# Tuning an antibody Fv against a bacterial antitoxin domain

The target was an antitoxin Xre/MbcA/ParS-like toxin-binding domain-containing protein from Geothermobacter hydrogeniphilus, possibly just one domain of it. The site was a largely helical surface, edged by loops, where nonpolar side chains lay among several basic ones.

Target: MPDCHSALPDIDLHDVESRCRLAKMIMRLFDHWRLPVRDQAVLLGLSPKSGTTIARYRAGRPFADRQDLLGRAGHLLGIHQALRSIFPHNIELAYRWVSQPNKQFGNTAPIEIMKQGYEGLLRIRRHLELEAP

Starting Fv: VH: EVQLVESGGGLVQPGGSLRLSCAASGFTLVFYLIHWVRQAPGKGLEWVASIGDDFGDISYADSVKGRFTISADTSKNTAYLQMNSLRAEDTAVYYCARPANILNPRNLDYWGQGTLVTVSS VL: DIQMTQSPSSLSASVGDRVTITCRASQSISNYLAWYQQKPGKAPKLLIYSASKLQSGVPSRFSGSRSGTDFTLTISSLQPEDFATYYCQQSSDLDNFIFTFGQGTKVEIK

Structure prediction before any mutation:
Amino acid sequence: MPDCHSALPDIDLHDVESRCRLAKMIMRLFDHWRLPVRDQAVLLGLSPKSGTTIARYRAGRPFADRQDLLGRAGHLLGIHQALRSIFPHNIELAYRWVSQPNKQFGNTAPIEIMKQGYEGLLRIRRHLELEAP
Amino acid sequence: EVQLVESGGGLVQPGGSLRLSCAASGFTLVFYLIHWVRQAPGKGLEWVASIGDDFGDISYADSVKGRFTISADTSKNTAYLQMNSLRAEDTAVYYCARPANILNPRNLDYWGQGTLVTVSS
Amino acid sequence: DIQMTQSPSSLSASVGDRVTITCRASQSISNYLAWYQQKPGKAPKLLIYSASKLQSGVPSRFSGSRSGTDFTLTISSLQPEDFATYYCQQSSDLDNFIFTFGQGTKVEIK
Repeated sequence: MPDCHSALPDIDLHDVESRCRLAKMIMRLFDHWRLPVRDQAVLLGLSPKSGTTIARYRAGRPFADRQDLLGRAGHLLGIHQALRSIFPHNIELAYRWVSQPNKQFGNTAPIEIMKQGYEGLLRIRRHLELEAP
Repeated sequence: EVQLVESGGGLVQPGGSLRLSCAASGFTLVFYLIHWVRQAPGKGLEWVASIGDDFGDISYADSVKGRFTISADTSKNTAYLQMNSLRAEDTAVYYCARPANILNPRNLDYWGQGTLVTVSS
Repeated sequence: DIQMTQSPSSLSASVGDRVTITCRASQSISNYLAWYQQKPGKAPKLLIYSASKLQSGVPSRFSGSRSGTDFTLTISSLQPEDFATYYCQQSSDLDNFIFTFGQGTKVEIK
């Protein structure tokens, strides 16, 4: 399994029902981040034109049992967990952070780095984990 | 070690209010569903309410809908049950409970010790 | 609304007896049924999940089975520590997180 265990400890991701639940959980996170569908797809390693696949996950289809997809899902949850450690009193700040231009990233919103690929997710996650208390 | 500790129970008159707390340790509430289950004296278990992870699933039993409000404060790692318009039939020990993992909320693997609420004039 | 009907409401048994408790769902709940044990003054303890799977740390004398909407908890050889009240719980509706418990079965020393 990918190195995302901190958000998903002791969970059997071969289990289909768990992958259905993970997909719903990620879709709700994307709603709170206020992401357009094309960005949702890119964060999951899909084409920006994969709106049908996103709609199927939202309707309850499980994530495929693929390490890249499940690893990305784990990192997305890990990013939120770290943000909640940084912003424990204001969840709206945690949700908005990914879209706010940030001087630490050259006035680029962190979401734009996250969209660059798997390594972009890791970079943002590691940055946040270093900032968390 | 996962622990849940309920508090806030006591004696209250019909129509009154109480707020119960479920303090969590050994895990963070960010991703975990927390359930409230009650047991009237000498009676069986009754599910009352659930609060989902940070992403916002909340549900209530019909018997408490409109009167009880479940919430969480992640900065205190604590879930709450605000109980308003209390009735004699709300008299019970109130437990909080959570499942073993965030992706399978079907089972109540961990339980607190319970806190007694008595609604009596 | 899914209702869970447990039977019997109470039973008396001796140490060493085989004990069987039944729970019927008012509609199909697949295998989404758990069994709990509760001793006086204590919180319930999960014994069986997914109808037949034994929770970690629970003795192998406990088992669960399903036949349609009828679910059975069996204790193969009753021990002194097994005198308690037992509850079934359904969890088939995760979209609304609605859970229903059976009324309970009290197992007493004969």

All structures and binding effects here were computed rather than measured, and they may be mistaken. Binder residues are labelled VH or VL and numbered sequentially along each chain; unlabelled residues are the target's. Each trial was built on and compared with the template, the best design up to that point.

## Trial 1: VH D54S/F55I/L103F

In CDR-H2, VH Asp54 bonded to His80, Arg84 and Tyr95, while VH Phe55 lay against Met25, Arg28, Leu29, His32, Leu77, His80 and Tyr95. In CDR-H3, VH Leu103 nestled among Leu8, Ile11, Ser18, Arg21 and Leu22.

With these swapped out, the binder was predicted to be much weaker. VH Ser54 kept only a backbone hydrogen bond to His80, and VH Ile55 covered less surface. VH Phe103 reached further, so the CDR-H2 losses were plausible culprits, though nothing isolated them.

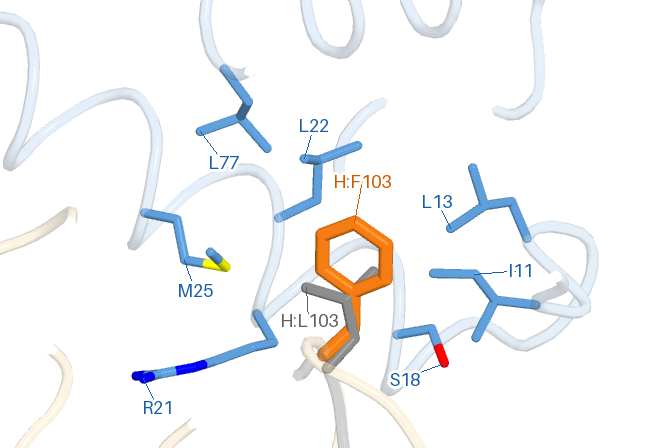
VH L103F (old side chain gray, new orange) among target Ile11, Leu13, Ser18, Arg21, Leu22, Met25 and Leu77 (blue). The close-ups each come from a single predicted structure, whose polar contacts are dashed; only those that persist from model to model count as bonds in the text.

## Trial 2: VH V30P and VL D95Y

VH Val30 in CDR-H1 rested against Arg84, and VL Asp95 in CDR-L3 formed a salt bridge with Lys24.

Taken together, the mutations appeared to disfavor predicted binding strongly. Both new residues only grazed those partners, and the pose shifted. Tyrosine cannot replace a carboxylate's charge and proline constrains the backbone, so either could have unsettled the fit.

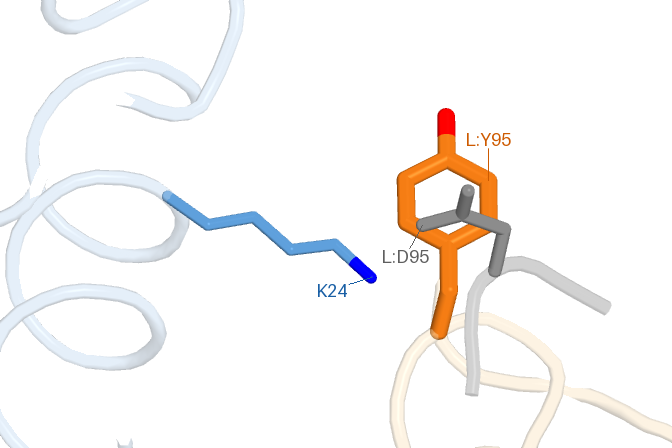
VL D95Y beside target Lys24.

## Trial 3: VH I102V/N107D

Within CDR-H3, VH Ile102 touched Leu8 and Met25, while VH Asn107 had no lasting partner.

For this variant, predicted association was disfavored relative to the template. VH Val102 traded its contacts for Ile11 and a backbone hydrogen bond to Arg21, and VH Asp107 stayed unengaged. CDR-H2 also loosened slightly, but the contacts did not single out a cause.

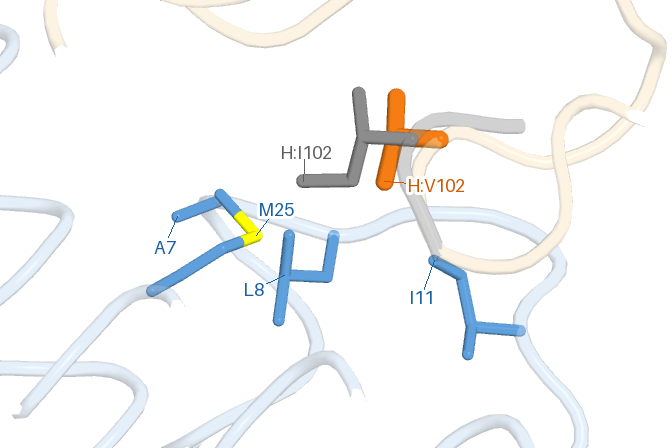
VH I102V near target Ala7, Leu8, Ile11 and Met25.

## Trial 4: VH D57A/N101I and VL Y32K

VH Asp57 paired with Arg28, VH Asn101 lay against Ile11, and VL Tyr32 brushed Glu17.

Swapping in all three gave a far weaker predicted binder. The complex could not be modelled reliably. Removing an acid and adding a lysine may have suited this basic site poorly, but that was only a guess.

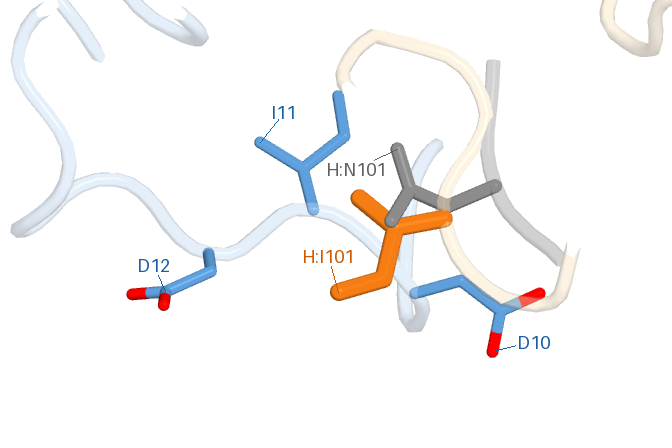
VH N101I near target Asp10, Ile11 and Asp12.

## Trial 5: VH L103E

VH Leu103 occupied the pocket formed by Leu8, Ile11, Ser18, Arg21 and Leu22.

On its own, L103E appeared to disfavor modelled binding heavily. No dependable pose emerged. Burying a carboxylate among aliphatic side chains probably cost more than nearby Arg21 could repay.

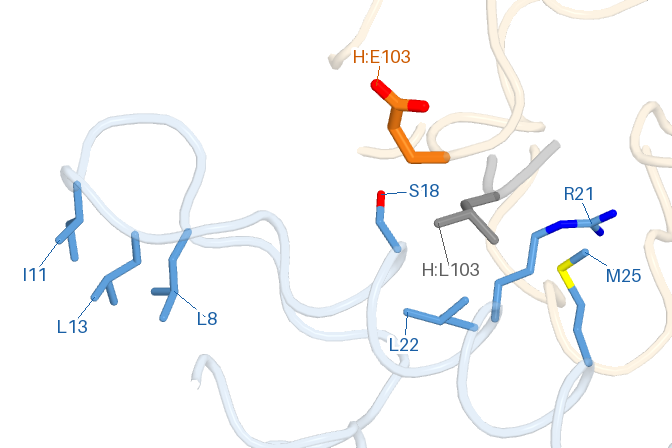
VH L103E with target Leu8, Ile11, Leu13, Ser18, Arg21, Leu22 and Met25.

## Trial 6: VH L103I and VL L94Y

Here the pocket leucine, VH Leu103, became its isomer, and VL Leu94, which skimmed Glu17, became aromatic.

Predicted association fell far below the template's. VH Ile103 lost Leu8 but kept the rest of the pocket, VL Tyr94 grazed Arg21, and CDR-H2 gave up some packing. Branching closer to the backbone may have fitted poorly, although these modest changes hardly explained so large a drop.

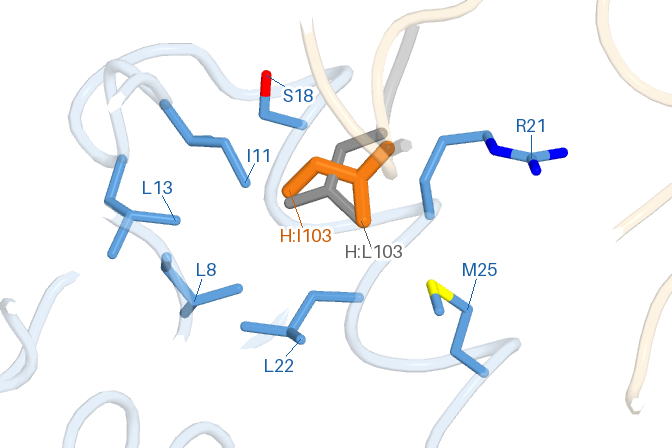
VH L103I with target Leu8, Ile11, Leu13, Ser18, Arg21, Leu22 and Met25.

## Trial 7: VH P105D

VH Pro105 in CDR-H3 leaned against Arg21.

With aspartate swapped in, the design was expected to bind much like the template, which was retained. VH Asp105 formed a salt bridge with Arg21. The cost of shedding water and losing proline's rigidity may have offset that attraction.

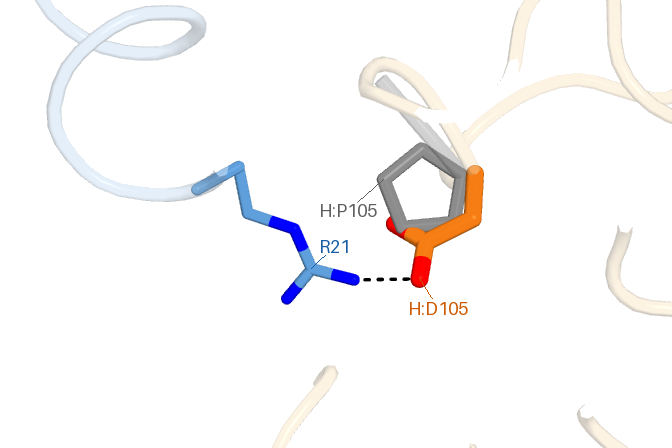
VH P105D beside target Arg21.

## Trial 8: VH L33K/I102V and VL Y32F

VH Leu33 and VL Tyr32 made glancing contact with Arg21 and Glu17, respectively, and VH Ile102 met Leu8 and Met25.

As a set, the mutations appeared to disfavor computed binding. VH Lys33 found no partner, VH Val102 only skimmed its neighbors, and VL Phe32 remained marginal. Looser packing or a positive charge near Arg21 could have been responsible.

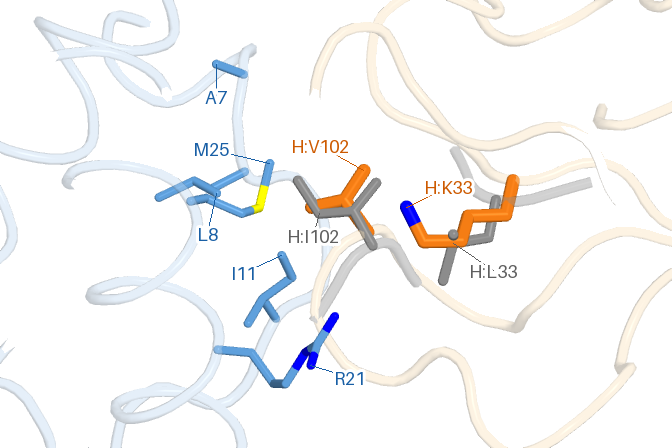
VH I102V/L33K near target Ala7, Leu8, Ile11, Arg21 and Met25.

## Trial 9: VH L103E and VL L94S

VH Leu103 filled its nonpolar pocket, whereas VL Leu94 lay at the fringe near Glu17.

For the binder carrying both mutations, predicted association was strongly disfavored. Its placement was uncertain, as with L103E alone, so the glutamate was probably enough to account for the loss.

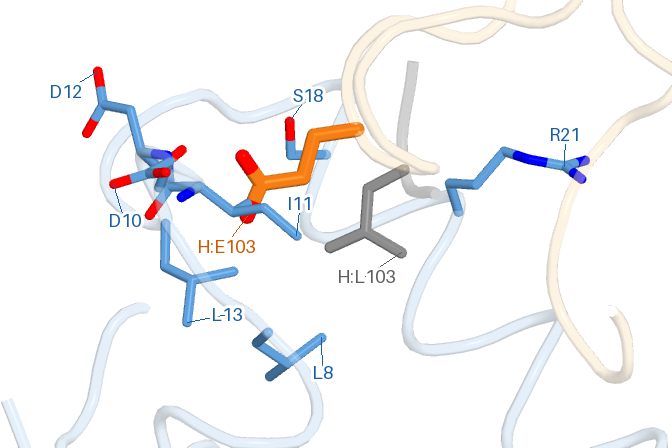
VH L103E laid onto the template's pose, with target Leu8, Asp10, Ile11, Asp12, Leu13, Ser18 and Arg21.

## Trial 10: VH F31L/D57R/L103E

VH Phe31 contacted Ala7, Met25, Leu77 and Gln81, VH Asp57 paired with Arg28, and VH Leu103 sat beside Ile11 and Leu22.

These swaps left a much weaker predicted binder, again without a trustworthy pose. An arginine facing Arg28 might have added repulsion, but L103E masked whatever the other mutations did.

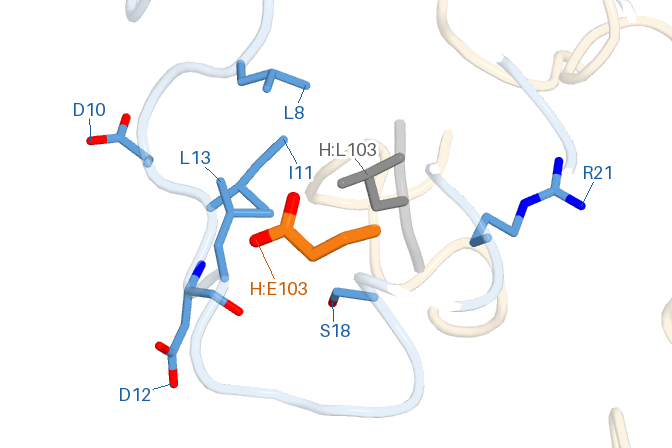
VH L103E superposed on the template's pose, near target Leu8, Asp10, Ile11, Asp12, Leu13, Ser18 and Arg21.

## Trial 11: VH I102V/P105I and VL L94F

VH Ile102 touched Leu8 and Met25, VH Pro105 rested on Arg21, and VL Leu94 brushed Glu17.

Together, the mutations appeared to favor predicted binding, and all three entered the template. VH Val102 made a backbone hydrogen bond to Arg21, VH Ile105 lay against the same arginine, and VL Phe94 held no persistent contact. Isoleucine may have suited Arg21's aliphatic stem. The hydrogen bond had also appeared in trial 3, so it was an unconvincing explanation by itself.

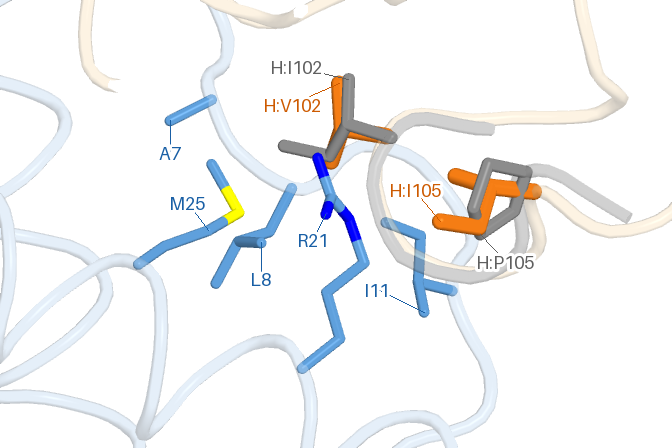
VH I102V/P105I near target Ala7, Leu8, Ile11, Arg21 and Met25.

## Trial 12: VH G52D

VH Gly52 in CDR-H2 had no regular contact with the target.

For the binder carrying G52D, predicted association was favored over the template, and the mutation was carried forward. VH Asp52 formed a salt bridge with Arg21, while VH Asp53 switched from Arg21 to Arg84. VH Val102 also reached Met25. The extra acid probably complemented this arginine-rich surface.

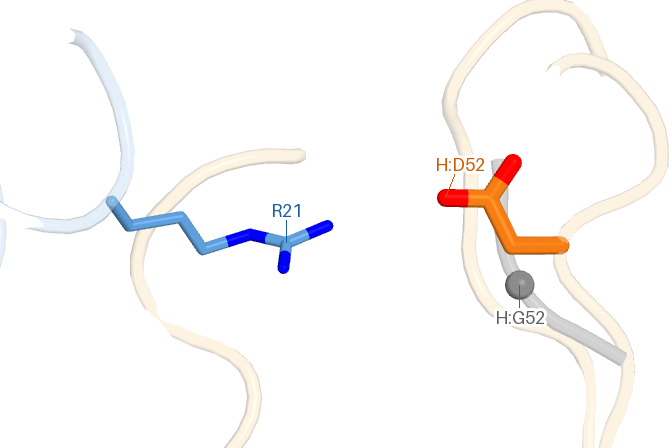
VH G52D beside target Arg21.

## Trial 13: VH D52E/V102I

VH Asp52 paired with Arg21, and VH Val102 touched Met25 while bonding to Arg21 through the backbone.

Lengthening both gave a stronger predicted binder, which became the template. The restored VH Ile102 kept valine's contacts, but VH Glu52 had no stable partner. Elsewhere, VH Asp54 gained Ile91, VH Phe55 gained Leu29 and VH Thr74 gained Pro88. Better overall seating, perhaps with longer-range attraction from the glutamate, may have outweighed the lost salt bridges of VH Asp52 and VH Asp53.

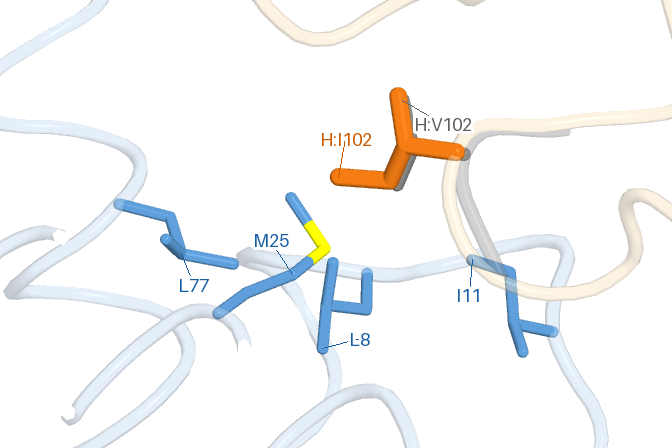
VH V102I near target Leu8, Ile11, Met25 and Leu77.

## Trial 14: VH F55I/L103R

VH Phe55 now lay against Met25, Arg28, Leu29 and His32, and VH Leu103 against Ile11, Ser18, Arg21 and Leu22.

Taken as a pair, the mutations appeared to disfavor modelled binding sharply. VH Ile55 no longer reached Leu29 or His32, VH Arg103 retained only Ser18, and the pose moved. Shrinking one hydrophobic anchor while charging the other probably undermined both.

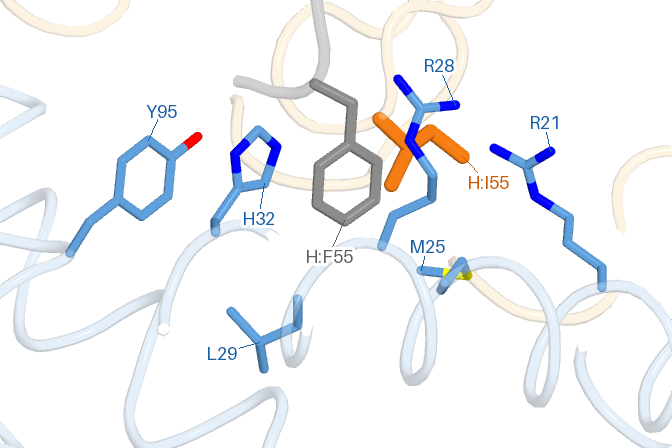
VH F55I with target Arg21, Met25, Arg28, Leu29, His32 and Tyr95.

## Trial 15: VH R106W

VH Arg106 in CDR-H3 lay alongside Glu17 and formed a salt bridge with it.

With R106W, predicted association was on par with the template, which stayed unchanged. VH Trp106 still contacted Glu17, and VL Tyr32 gained a hydrogen bond to it. That may have compensated for the salt bridge and for contacts lost by VH Ile102 and VH Asn104.

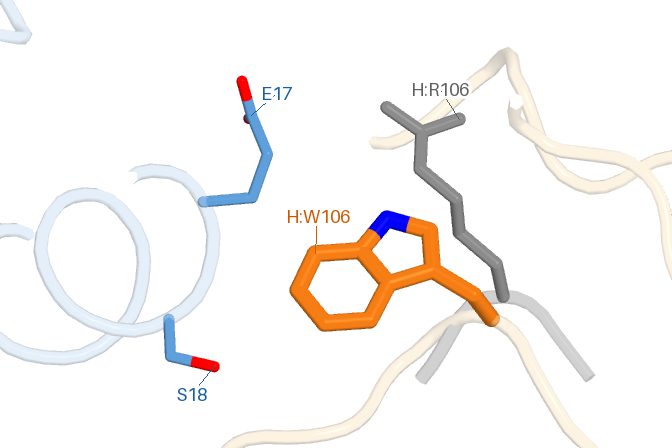
VH R106W beside target Glu17 and Ser18.

## Trial 16: VH I102A/N104S

VH Ile102 engaged Arg21 and Met25, and VH Asn104 hydrogen-bonded to Ser18.

Swapping in the smaller residues produced a far weaker predicted binder. VH Ala102 only grazed the target, VH Ser104 disengaged, and VH Val30 lost Gln81. New salt bridges from VH Asp57 to Arg21 and Lys24 apparently could not make up for the looser CDR-H3 fit.

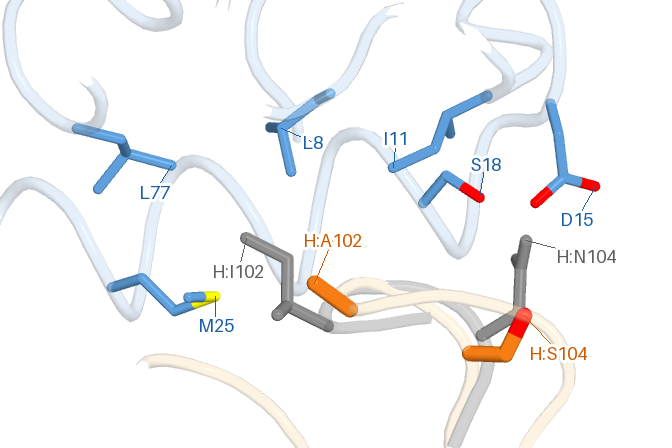
VH I102A/N104S near target Leu8, Ile11, Asp15, Ser18, Met25 and Leu77.

## What the target wants

The best design came from trial 13 and differed from the start by VH G52E/P105I and VL L94F. It was predicted to bind far better than the starting Fv, with a confidently modelled interface.

Final Fv: VH: EVQLVESGGGLVQPGGSLRLSCAASGFTLVFYLIHWVRQAPGKGLEWVASIEDDFGDISYADSVKGRFTISADTSKNTAYLQMNSLRAEDTAVYYCARPANILNIRNLDYWGQGTLVTVSS VL: DIQMTQSPSSLSASVGDRVTITCRASQSISNYLAWYQQKPGKAPKLLIYSASKLQSGVPSRFSGSRSGTDFTLTISSLQPEDFATYYCQQSSDFDNFIFTFGQGTKVEIK

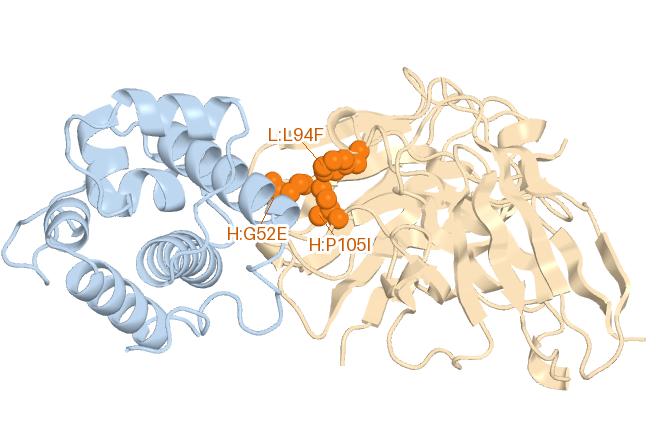
The final complex, with the target pale blue, the binder pale orange and side chains differing from the start as orange spheres.

The predictions favored hydrophobic anchors surrounded by acids. The clearest case was VH Leu103, in the pocket bounded by Ile11 and Leu22. VH Phe55 covered Met25, Arg28, Leu29 and His32, and VH Phe31 met Met25, Leu77, His80 and Gln81, though neither was mutated alone. Within CDR-H3, the favored design had isoleucine at VH 102 and 105, against Met25 and Arg21, and VH Asn104 bonded to Ser18.

Around that core, VH Asp54, VH Asp57 and VL Asp95 paired with Arg84, Arg28 and Lys24, respectively, and an acid at VH 52 was preferred to glycine. VH Val30 and the framework residues VH Thr74 and VH Ser75 extended the interface along Gln81, Arg84, Pro88 and His89. VH 105 tolerated aspartate in place of proline, and VH 106 accepted tryptophan.

Above all, the predictions argued against charge at VH 103. Less directly, since these changes came in combinations, they discouraged shrinking VH Phe55, trimming VH 102 and 104 together, removing the paired acids or adding positive charge. They favored new salt bridges only where the hydrophobic core stayed seated.